Biochemist: The target is bacterial 7,8-dihydroneopterin aldolase: MSDVIEIRGLRVSAIVGVLPEERDREQPLVIDLDLERPFGASATSDDVASTTNYAVVLALVESIVIEGRFQLLETLAHRAARAVLDFDHDIVWVRLRAHKVRPPVPQDVATLGVSCTLHRDT

The starting design is an 89-residue minibinder: SARRLNRSLHILEAYVIDAAKGNPPADQVRALRDLAGNMLRSVKRLLRQAEAAGDEEAVRISRENIRIAKRTLRILKRLKRRVERRLRQ

In silico complex, binder last:
Amino acid sequence: MSDVIEIRGLRVSAIVGVLPEERDREQPLVIDLDLERPFGASATSDDVASTTNYAVVLALVESIVIEGRFQLLETLAHRAARAVLDFDHDIVWVRLRAHKVRPPVPQDVATLGVSCTLHRDT
Amino acid sequence: SARRLNRSLHILEAYVIDAAKGNPPADQVRALRDLAGNMLRSVKRLLRQAEAAGDEEAVRISRENIRIAKRTLRILKRLKRRVERRLRQ
């Protein structure tokens, strides 16, 4: 049995992409996260400090995405997932999905994104 | 927004104060310092935007946010030094 913290629909306005219009204007991104972390002591003690503070995780991801001004979604996802994994040593793995709400492609797609999964020993 | 950052900065500061009571790993301290530094940069950018827009409430909140971020970074600097002393032993 694995204990997973699920975060869905973190909306961030950021510079990302390689196209000229992407370099000059923020675009809406949606980020989802899954973190495997034992609930353990926090489940029995009701102590927020003994488990991942999801508010700090959200702030961490948001800050990386905004300040990074990344060219590639792959880089954004890897850097954010790595930072989360490094933040809390009890996290076994992180899966981060990042997608453009309005992808700058001529095809009619709802979203365009990447998914990055990192395990502690990677 | 300035108000969202204000809430996030208060949460971060509370977390850092609590972490400083213990012996956090070096990479966690580094991640927290990076986060606080990034947030300070964001707040300074928002302050400039608020000043240019004449948004006095956003200016006031952004200045408070800068104080919180700097205060948090001072705690993290002391914590970093403590962690470094442990690793040298």
């Amino acid at each position: 049995m694995s204990d997973v913290i699920e975060i869905r629909g973190l909306r961030v306005s950021a510079i990302v992409g390689v196209l000229p219009e992407e370099r000059d204007r923020e675009q809406p991104l949606v980020i989802d996260l899954d973190l495997e972390r034992p609930f353990g002591a926090s489940a029995t003690s009701d102590d927020v400090a003994s488990t991942t503070n999801y508010a700090v995780v959200l702030a961490l991801v948001e800050s990386i995405v905004i300040e990074g001004r990344f060219q590639l979604l792959e880089t954004l996802a890897h850097r954010a997932a790595r930072a989360v994994l490094d933040f809390d040593h009890d996290i076994v793995w992180v899966r981060l999905r990042a997608h453009k709400v309005r992808p700058p492609v001529p095809q009619d797609v709802a979203t365009l994104g990447v998914s990055c999964t990192l395990h502690r020993d990677t | 927004s300035a108000r969202r950052l204000n809430r996030s900065l208060h949460i971060l500061e509370a977390y850092v104060i609590d972490a400083a009571k213990g012996n956090p790993p070096a990479d966690q301290v580094r991640a927290l310092r990076d986060l606080a530094g990034n947030m300070l940069r964001s707040v300074k950018r928002l302050l400039r935007q608020a000043e240019a827009a004449g948004d006095e409430e956003a200016v006031r909140i952004s200045r408070e946010n800068i104080r919180i971020a700097k205060r948090t970074l001072r705690i993290l600097k002391r914590l970093k030094r403590r962690v470094e002393r442990r690793l040298r032993q």

Where do they meet?

Structural biologist: The binder's first two helices and their connecting loop cover a mostly helical patch. The target offers nonpolar Ala55, Val56, Ala59, Leu60 and Phe87, alongside acidic Glu62, Glu67 and Asp86. Every structure and effect on binding here is a computed prediction, not a measurement.

Biochemist: Binder Asp27, in helix 2, hydrogen-bonds to target His89 and sits near the like-charged Asp86. What should Asp27Met do to target engagement?

Structural biologist: Probably nothing, so the starting design stays. Methionine rests against target Asp86, and relief from repulsion may offset the lost hydrogen bond.

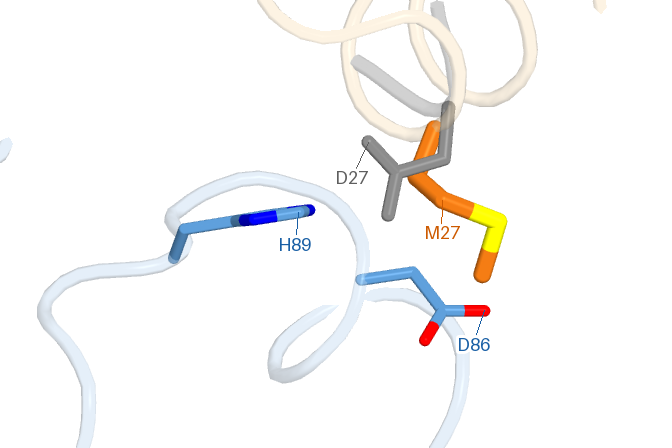
Asp27Met, with the old side chain gray, the new one orange, and target Asp86 and His89 blue. Here and below, any dashes link polar atoms that lie close in one sampled model; some don't hold up in repeat predictions, and the text doesn't count them.

Biochemist: Binder Ala14 has no stable target contact, while Ser42 hydrogen-bonds to target Glu67. Does Ala14Glu + Ser42His bind better or worse?

Structural biologist: Neither; predicted binding is about equal, and the pair is set aside. Glu14 finds no partner, and His42 lies against target Ile66, perhaps trading one modest contact for another.

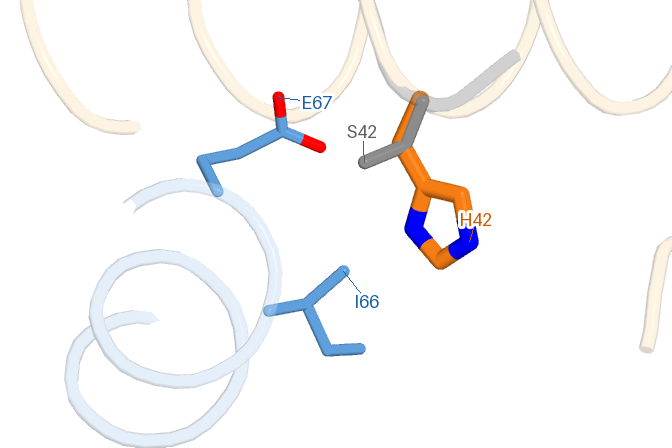
Ser42His with target Ile66 and Glu67.

Biochemist: Binder Ile11 touches target Ala55, and Arg45 forms a salt bridge with target Glu67. Would Ile11Arg + Arg45Ala bind any differently?

Structural biologist: Yes, far more weakly in the prediction, and the mutant cannot be placed reliably on the target. Putting charge against a nonpolar patch and removing a salt bridge could both hurt, but their effects are not separated here.

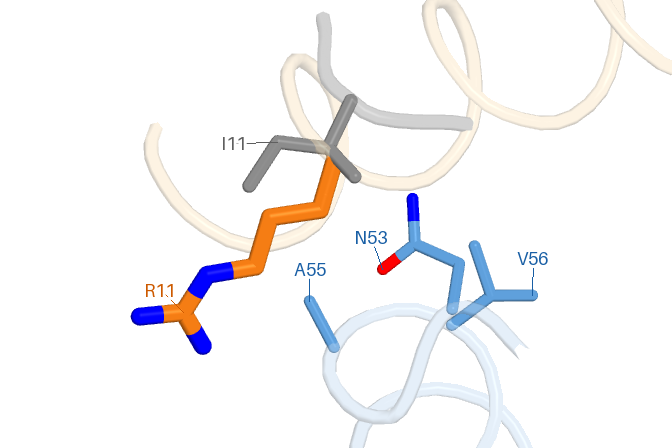
Ile11Arg with target Asn53, Ala55 and Val56.

Biochemist: Binder Ala31, in helix 2, touches target Phe87. Predict the consequence of Ala31Val.

Structural biologist: Probably much stronger engagement, making this the best design so far. Valine reaches target Leu60 and Asp86, and binder Arg30 gains a salt bridge to that aspartate. The branched side chain likely fills space that alanine's methyl group leaves empty.

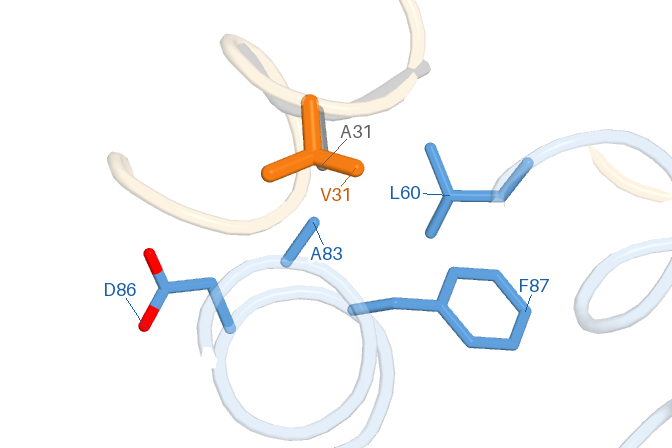
Ala31Val with target Leu60, Ala83, Asp86 and Phe87.

Biochemist: In that design, binder Asp34 has no lasting contact and Arg41 only grazes target Glu67. Is Asp34Glu + Arg41Gln better or worse?

Structural biologist: Better, by prediction, and both carry forward. Glu34 touches target Ile64 and pairs with target Arg79, while Gln41 still grazes Glu67. Binder Val31 and Asn38 pick up target Ala83 and Ser63, respectively, though Asp27 loses its hydrogen bond to target His89. Glutamate's extra reach may explain the gain, but neither replacement is tested alone.

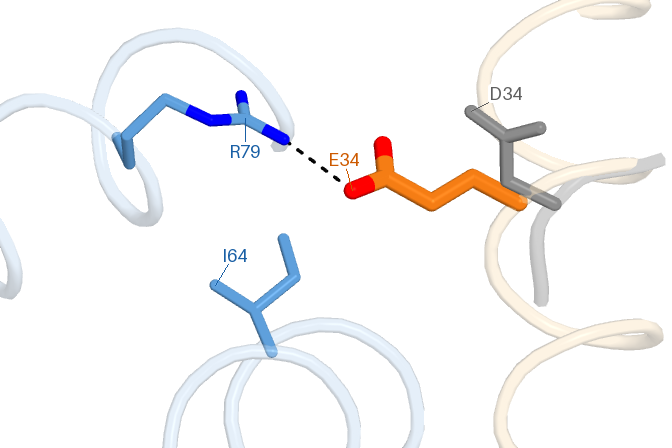
Asp34Glu with target Ile64 and Arg79.

Biochemist: Binder Val43, in helix 2, makes no consistent target contact. Would Val43Ala change binding?

Structural biologist: No, essentially no change is predicted, so valine stays. Alanine makes no contact either, which suggests this position contributes little to the interface.

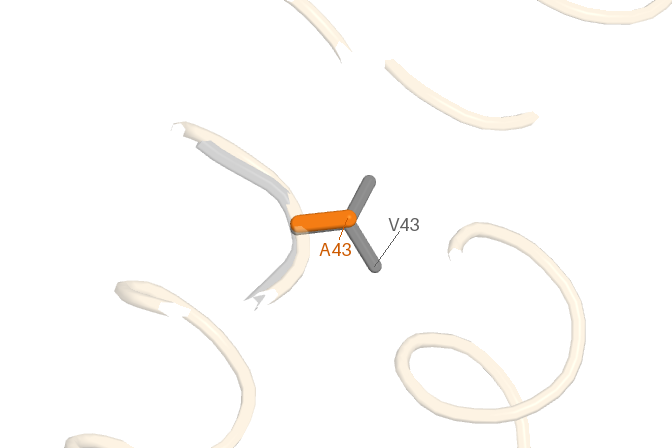
Val43Ala, with no target residue near enough to draw.

Biochemist: Binder Pro25, in the loop, rests on target His89. What do you expect from Pro25Leu?

Structural biologist: Probably much weaker engagement. Leucine still touches His89, but binder Val31, Glu34 and Asn38 lose their respective contacts with target Ala83, Ile64 and Ser63. Proline restricts the backbone, so it may hold the loop in a shape that seats helix 2.

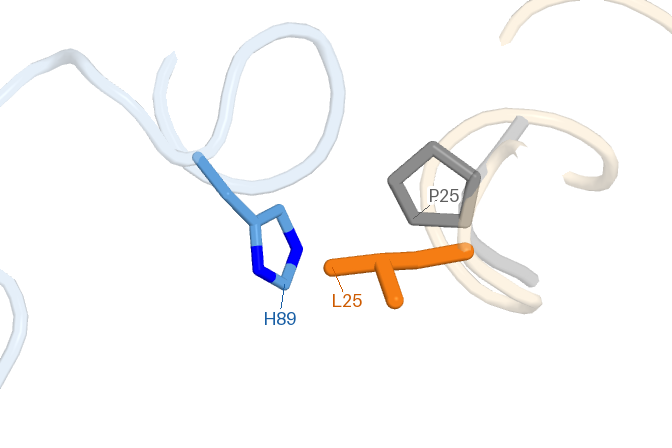
Pro25Leu with target His89.

Biochemist: Binder Arg4 forms a salt bridge with target Glu62, and Leu32 lies against target Phe87. Does Arg4Tyr + Leu32Asp bind better or worse than the best design so far?

Structural biologist: Far worse, as modelled, with no trustworthy bound arrangement. Burying aspartate's charge against a phenyl ring is likely costly, though this mutant alone cannot assign the blame.

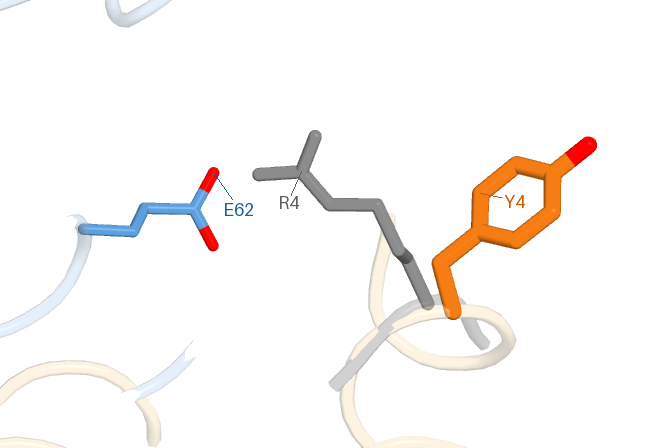
Arg4Tyr with target Glu62, the mutant overlaid on the earlier design's pose.

Biochemist: Binder Tyr15, in helix 1, sits against target Asn53, Val56 and Phe87. Would Tyr15Leu bind any differently?

Structural biologist: Yes, it is predicted to bind far more weakly. Leucine touches the same residues, while binder Glu34 slips off target Ile64. Those contacts hardly explain so large a drop; perhaps a branched side chain fits less well than a flat ring.

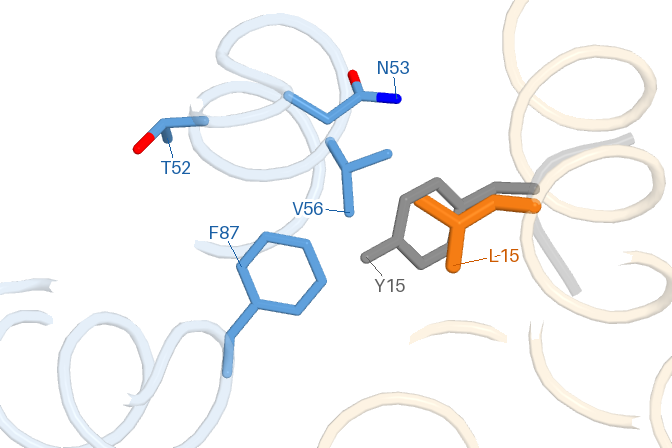
Tyr15Leu with target Thr52, Asn53, Val56 and Phe87.

Biochemist: And what would Tyr15Met do to engagement at that same patch?

Structural biologist: Probably weaken it, so tyrosine stays. Methionine keeps target Val56 and Phe87 but misses Asn53, and binder Val31 loses target Ala83. Being hydrophobic seems insufficient here.

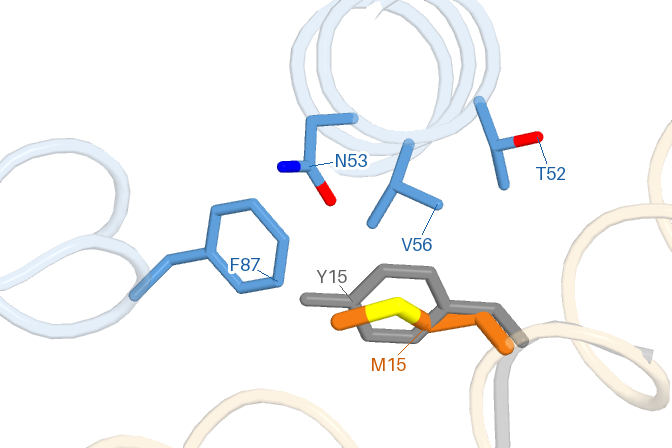
Tyr15Met with target Thr52, Asn53, Val56 and Phe87.

Biochemist: Binder Leu12, in helix 1, has no regular partner on the target. Is Leu12Val better or worse?

Structural biologist: Better in the prediction, and it joins the best design so far. Valine only brushes target Ala59, too little to explain the gain. The smaller side chain might let the helices settle more favorably.

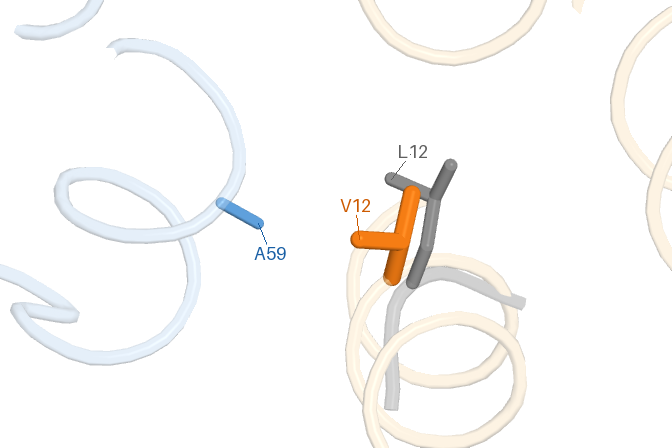
Leu12Val with target Ala59.

Biochemist: Back to binder Arg4 and its salt bridge with target Glu62. Would Arg4Lys make a difference?

Structural biologist: No, computed binding is essentially the same, and arginine stays. Lysine forms the same bridge, so the two positive side chains appear interchangeable.

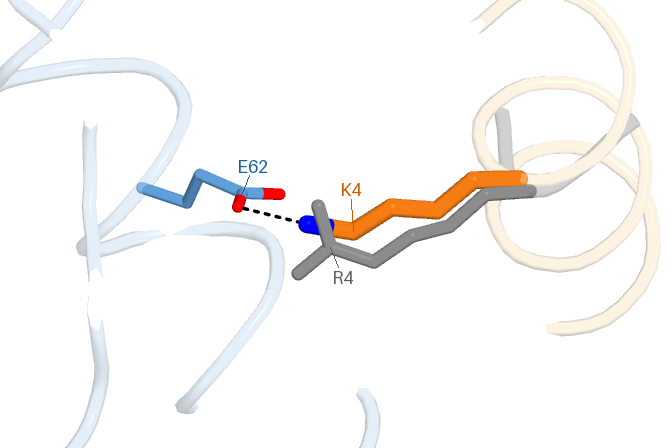
Arg4Lys with target Glu62.

Biochemist: Binder Asp27 still touches target His89 and lies near target Asp86. Predict the effect of Asp27Arg.

Structural biologist: Probably no change in engagement, so it is not kept. Arginine meets Asp86 but approaches the target's positive Arg120, and binder Pro25 loses touch with His89. With negative, neutral and positive residues faring alike, charge at 27 seems to matter little.

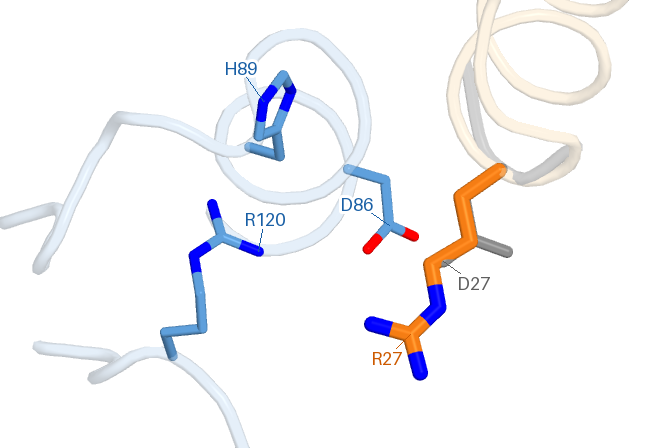
Asp27Arg with target Asp86, His89 and Arg120.

Biochemist: Binder Leu35 nestles against target Ala59 and Leu60, while Arg4 pairs with target Glu62. Does Arg4Val + Leu35Trp bind better or worse?

Structural biologist: Far worse, by prediction. Trp35 touches target Leu60 and hydrogen-bonds to Ser63, and Val4 meets target Glu62 and Ile66. Binder Leu5, Arg7 and Ser8 gain contacts, but Pro25 loses target His89 and Val31 loses target Leu60. The bulky indole may tilt the binder, although either replacement could contribute. New contacts need not mean a better fit.

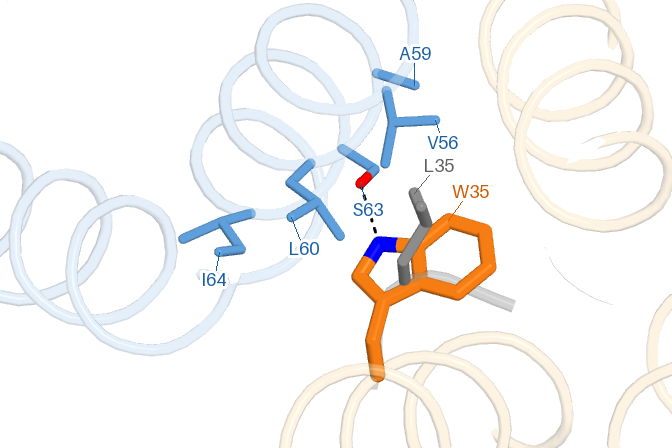
Leu35Trp with target Val56, Ala59, Leu60, Ser63 and Ile64.

Biochemist: Binder Val31 contacts target Leu60, Ala83 and Asp86. Would Val31Ile bind any differently?

Structural biologist: No, it is expected to bind about equally, and valine remains. Isoleucine adds target Phe87, while binder Glu34 loses target Ile64. Either branched residue seems to fill this space adequately.

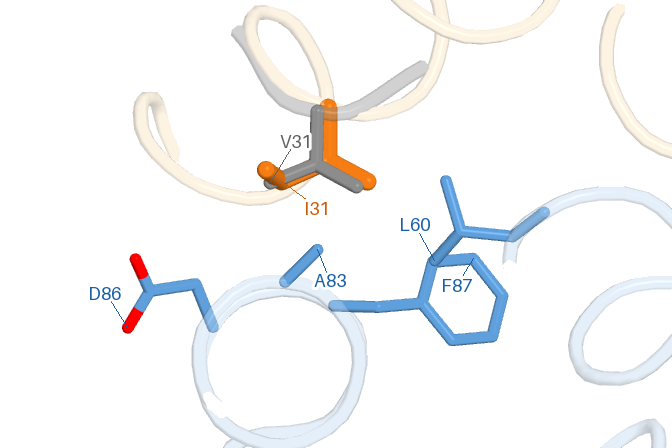
Val31Ile with target Leu60, Ala83, Asp86 and Phe87.

Biochemist: Binder Ile11 leans on target Ala55. What follows from Ile11Met?

Structural biologist: Probably unchanged engagement, so isoleucine stays. Methionine keeps Ala55 and also reaches target Val56, suggesting room for different nonpolar shapes.

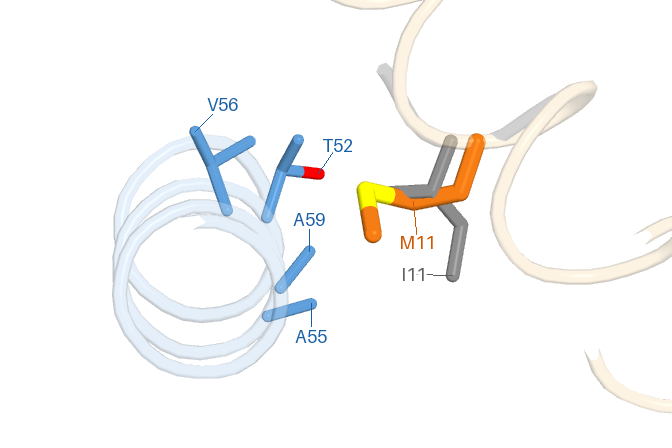
Ile11Met with target Thr52, Ala55, Val56 and Ala59.

Biochemist: Take Arg4Tyr alone, replacing the binder's salt-bridge partner for target Glu62. Better or worse?

Structural biologist: Neither; modelled binding looks about equal, and arginine is retained. Tyrosine lies against Glu62 and hydrogen-bonds to it, so the charge appears dispensable. That points to Leu32Asp as the likely problem in Arg4Tyr + Leu32Asp.

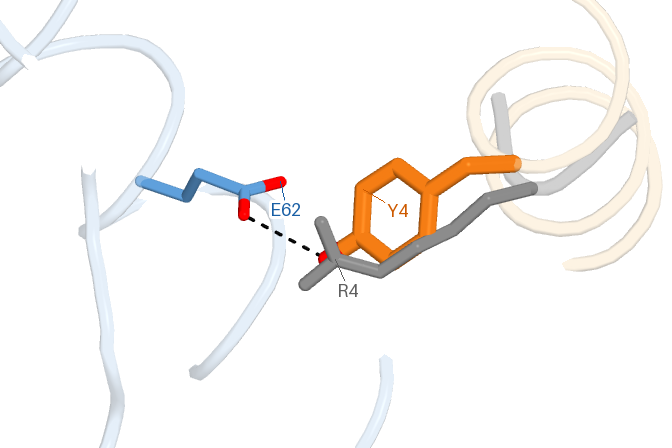
Arg4Tyr with target Glu62.

Biochemist: Binder Tyr15 still covers target Asn53, Val56 and Phe87. Would Tyr15His alter binding?

Structural biologist: No, the prediction is essentially unchanged, and tyrosine stays. Histidine hydrogen-bonds to Asn53 and keeps Val56 and Phe87, though binder Gln28 stops packing against Phe87. Since leucine and methionine both fall short, a flat aromatic ring is plausibly what counts.

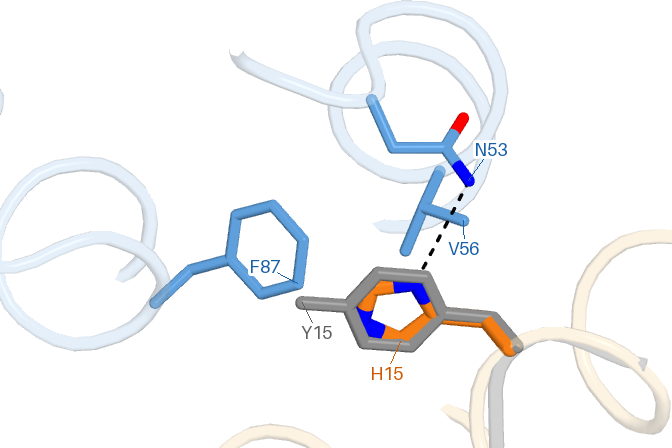
Tyr15His with target Asn53, Val56 and Phe87.

Biochemist: Which design comes out best overall?

Structural biologist: Leu12Val + Ala31Val + Asp34Glu + Arg41Gln, which has a confidently modelled interface and is predicted to bind far better than the start: SARRLNRSLHIVEAYVIDAAKGNPPADQVRVLRELAGNMLQSVKRLLRQAEAAGDEEAVRISRENIRIAKRTLRILKRLKRRVERRLRQ

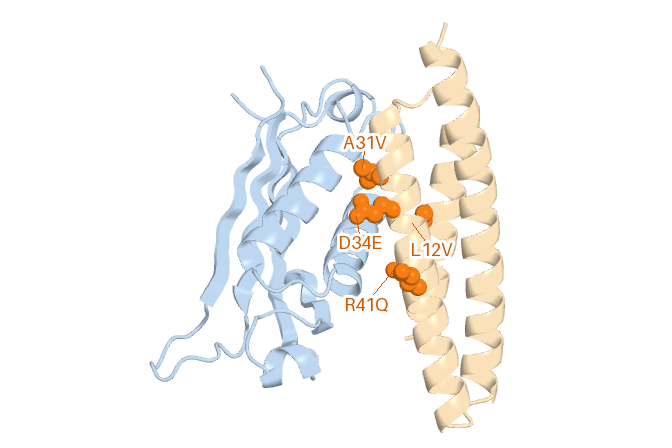
The whole final complex, with the target pale blue, the binder pale orange, and side chains that differ from the start as orange spheres.

Biochemist: So what does this target want from a binder?

Structural biologist: The predictions favor a closely fitted nonpolar center. On the binder, that means valine or isoleucine at 31, tyrosine or histidine at 15, isoleucine or methionine at 11, and probably leucines at 32 and 35. Proline at 25 and valine at 12 are favored too, perhaps for positioning the helices.

Around that center, the favored design meets target Glu62, Asp86 and Glu67 with binder Arg4, Arg30 and Arg45, though lysine or tyrosine serves equally at 4. Glu34 and Gln41 are supported as a pair, and positions 27 and 43 look tolerant.

The predictions argue against alanine at 31, leucine at 25, and leucine or methionine at 15. Less certainly, because the evidence comes from paired replacements, they also discourage charge at 11 or 32, a bulky ring at 35, and giving up the salt bridge at 45.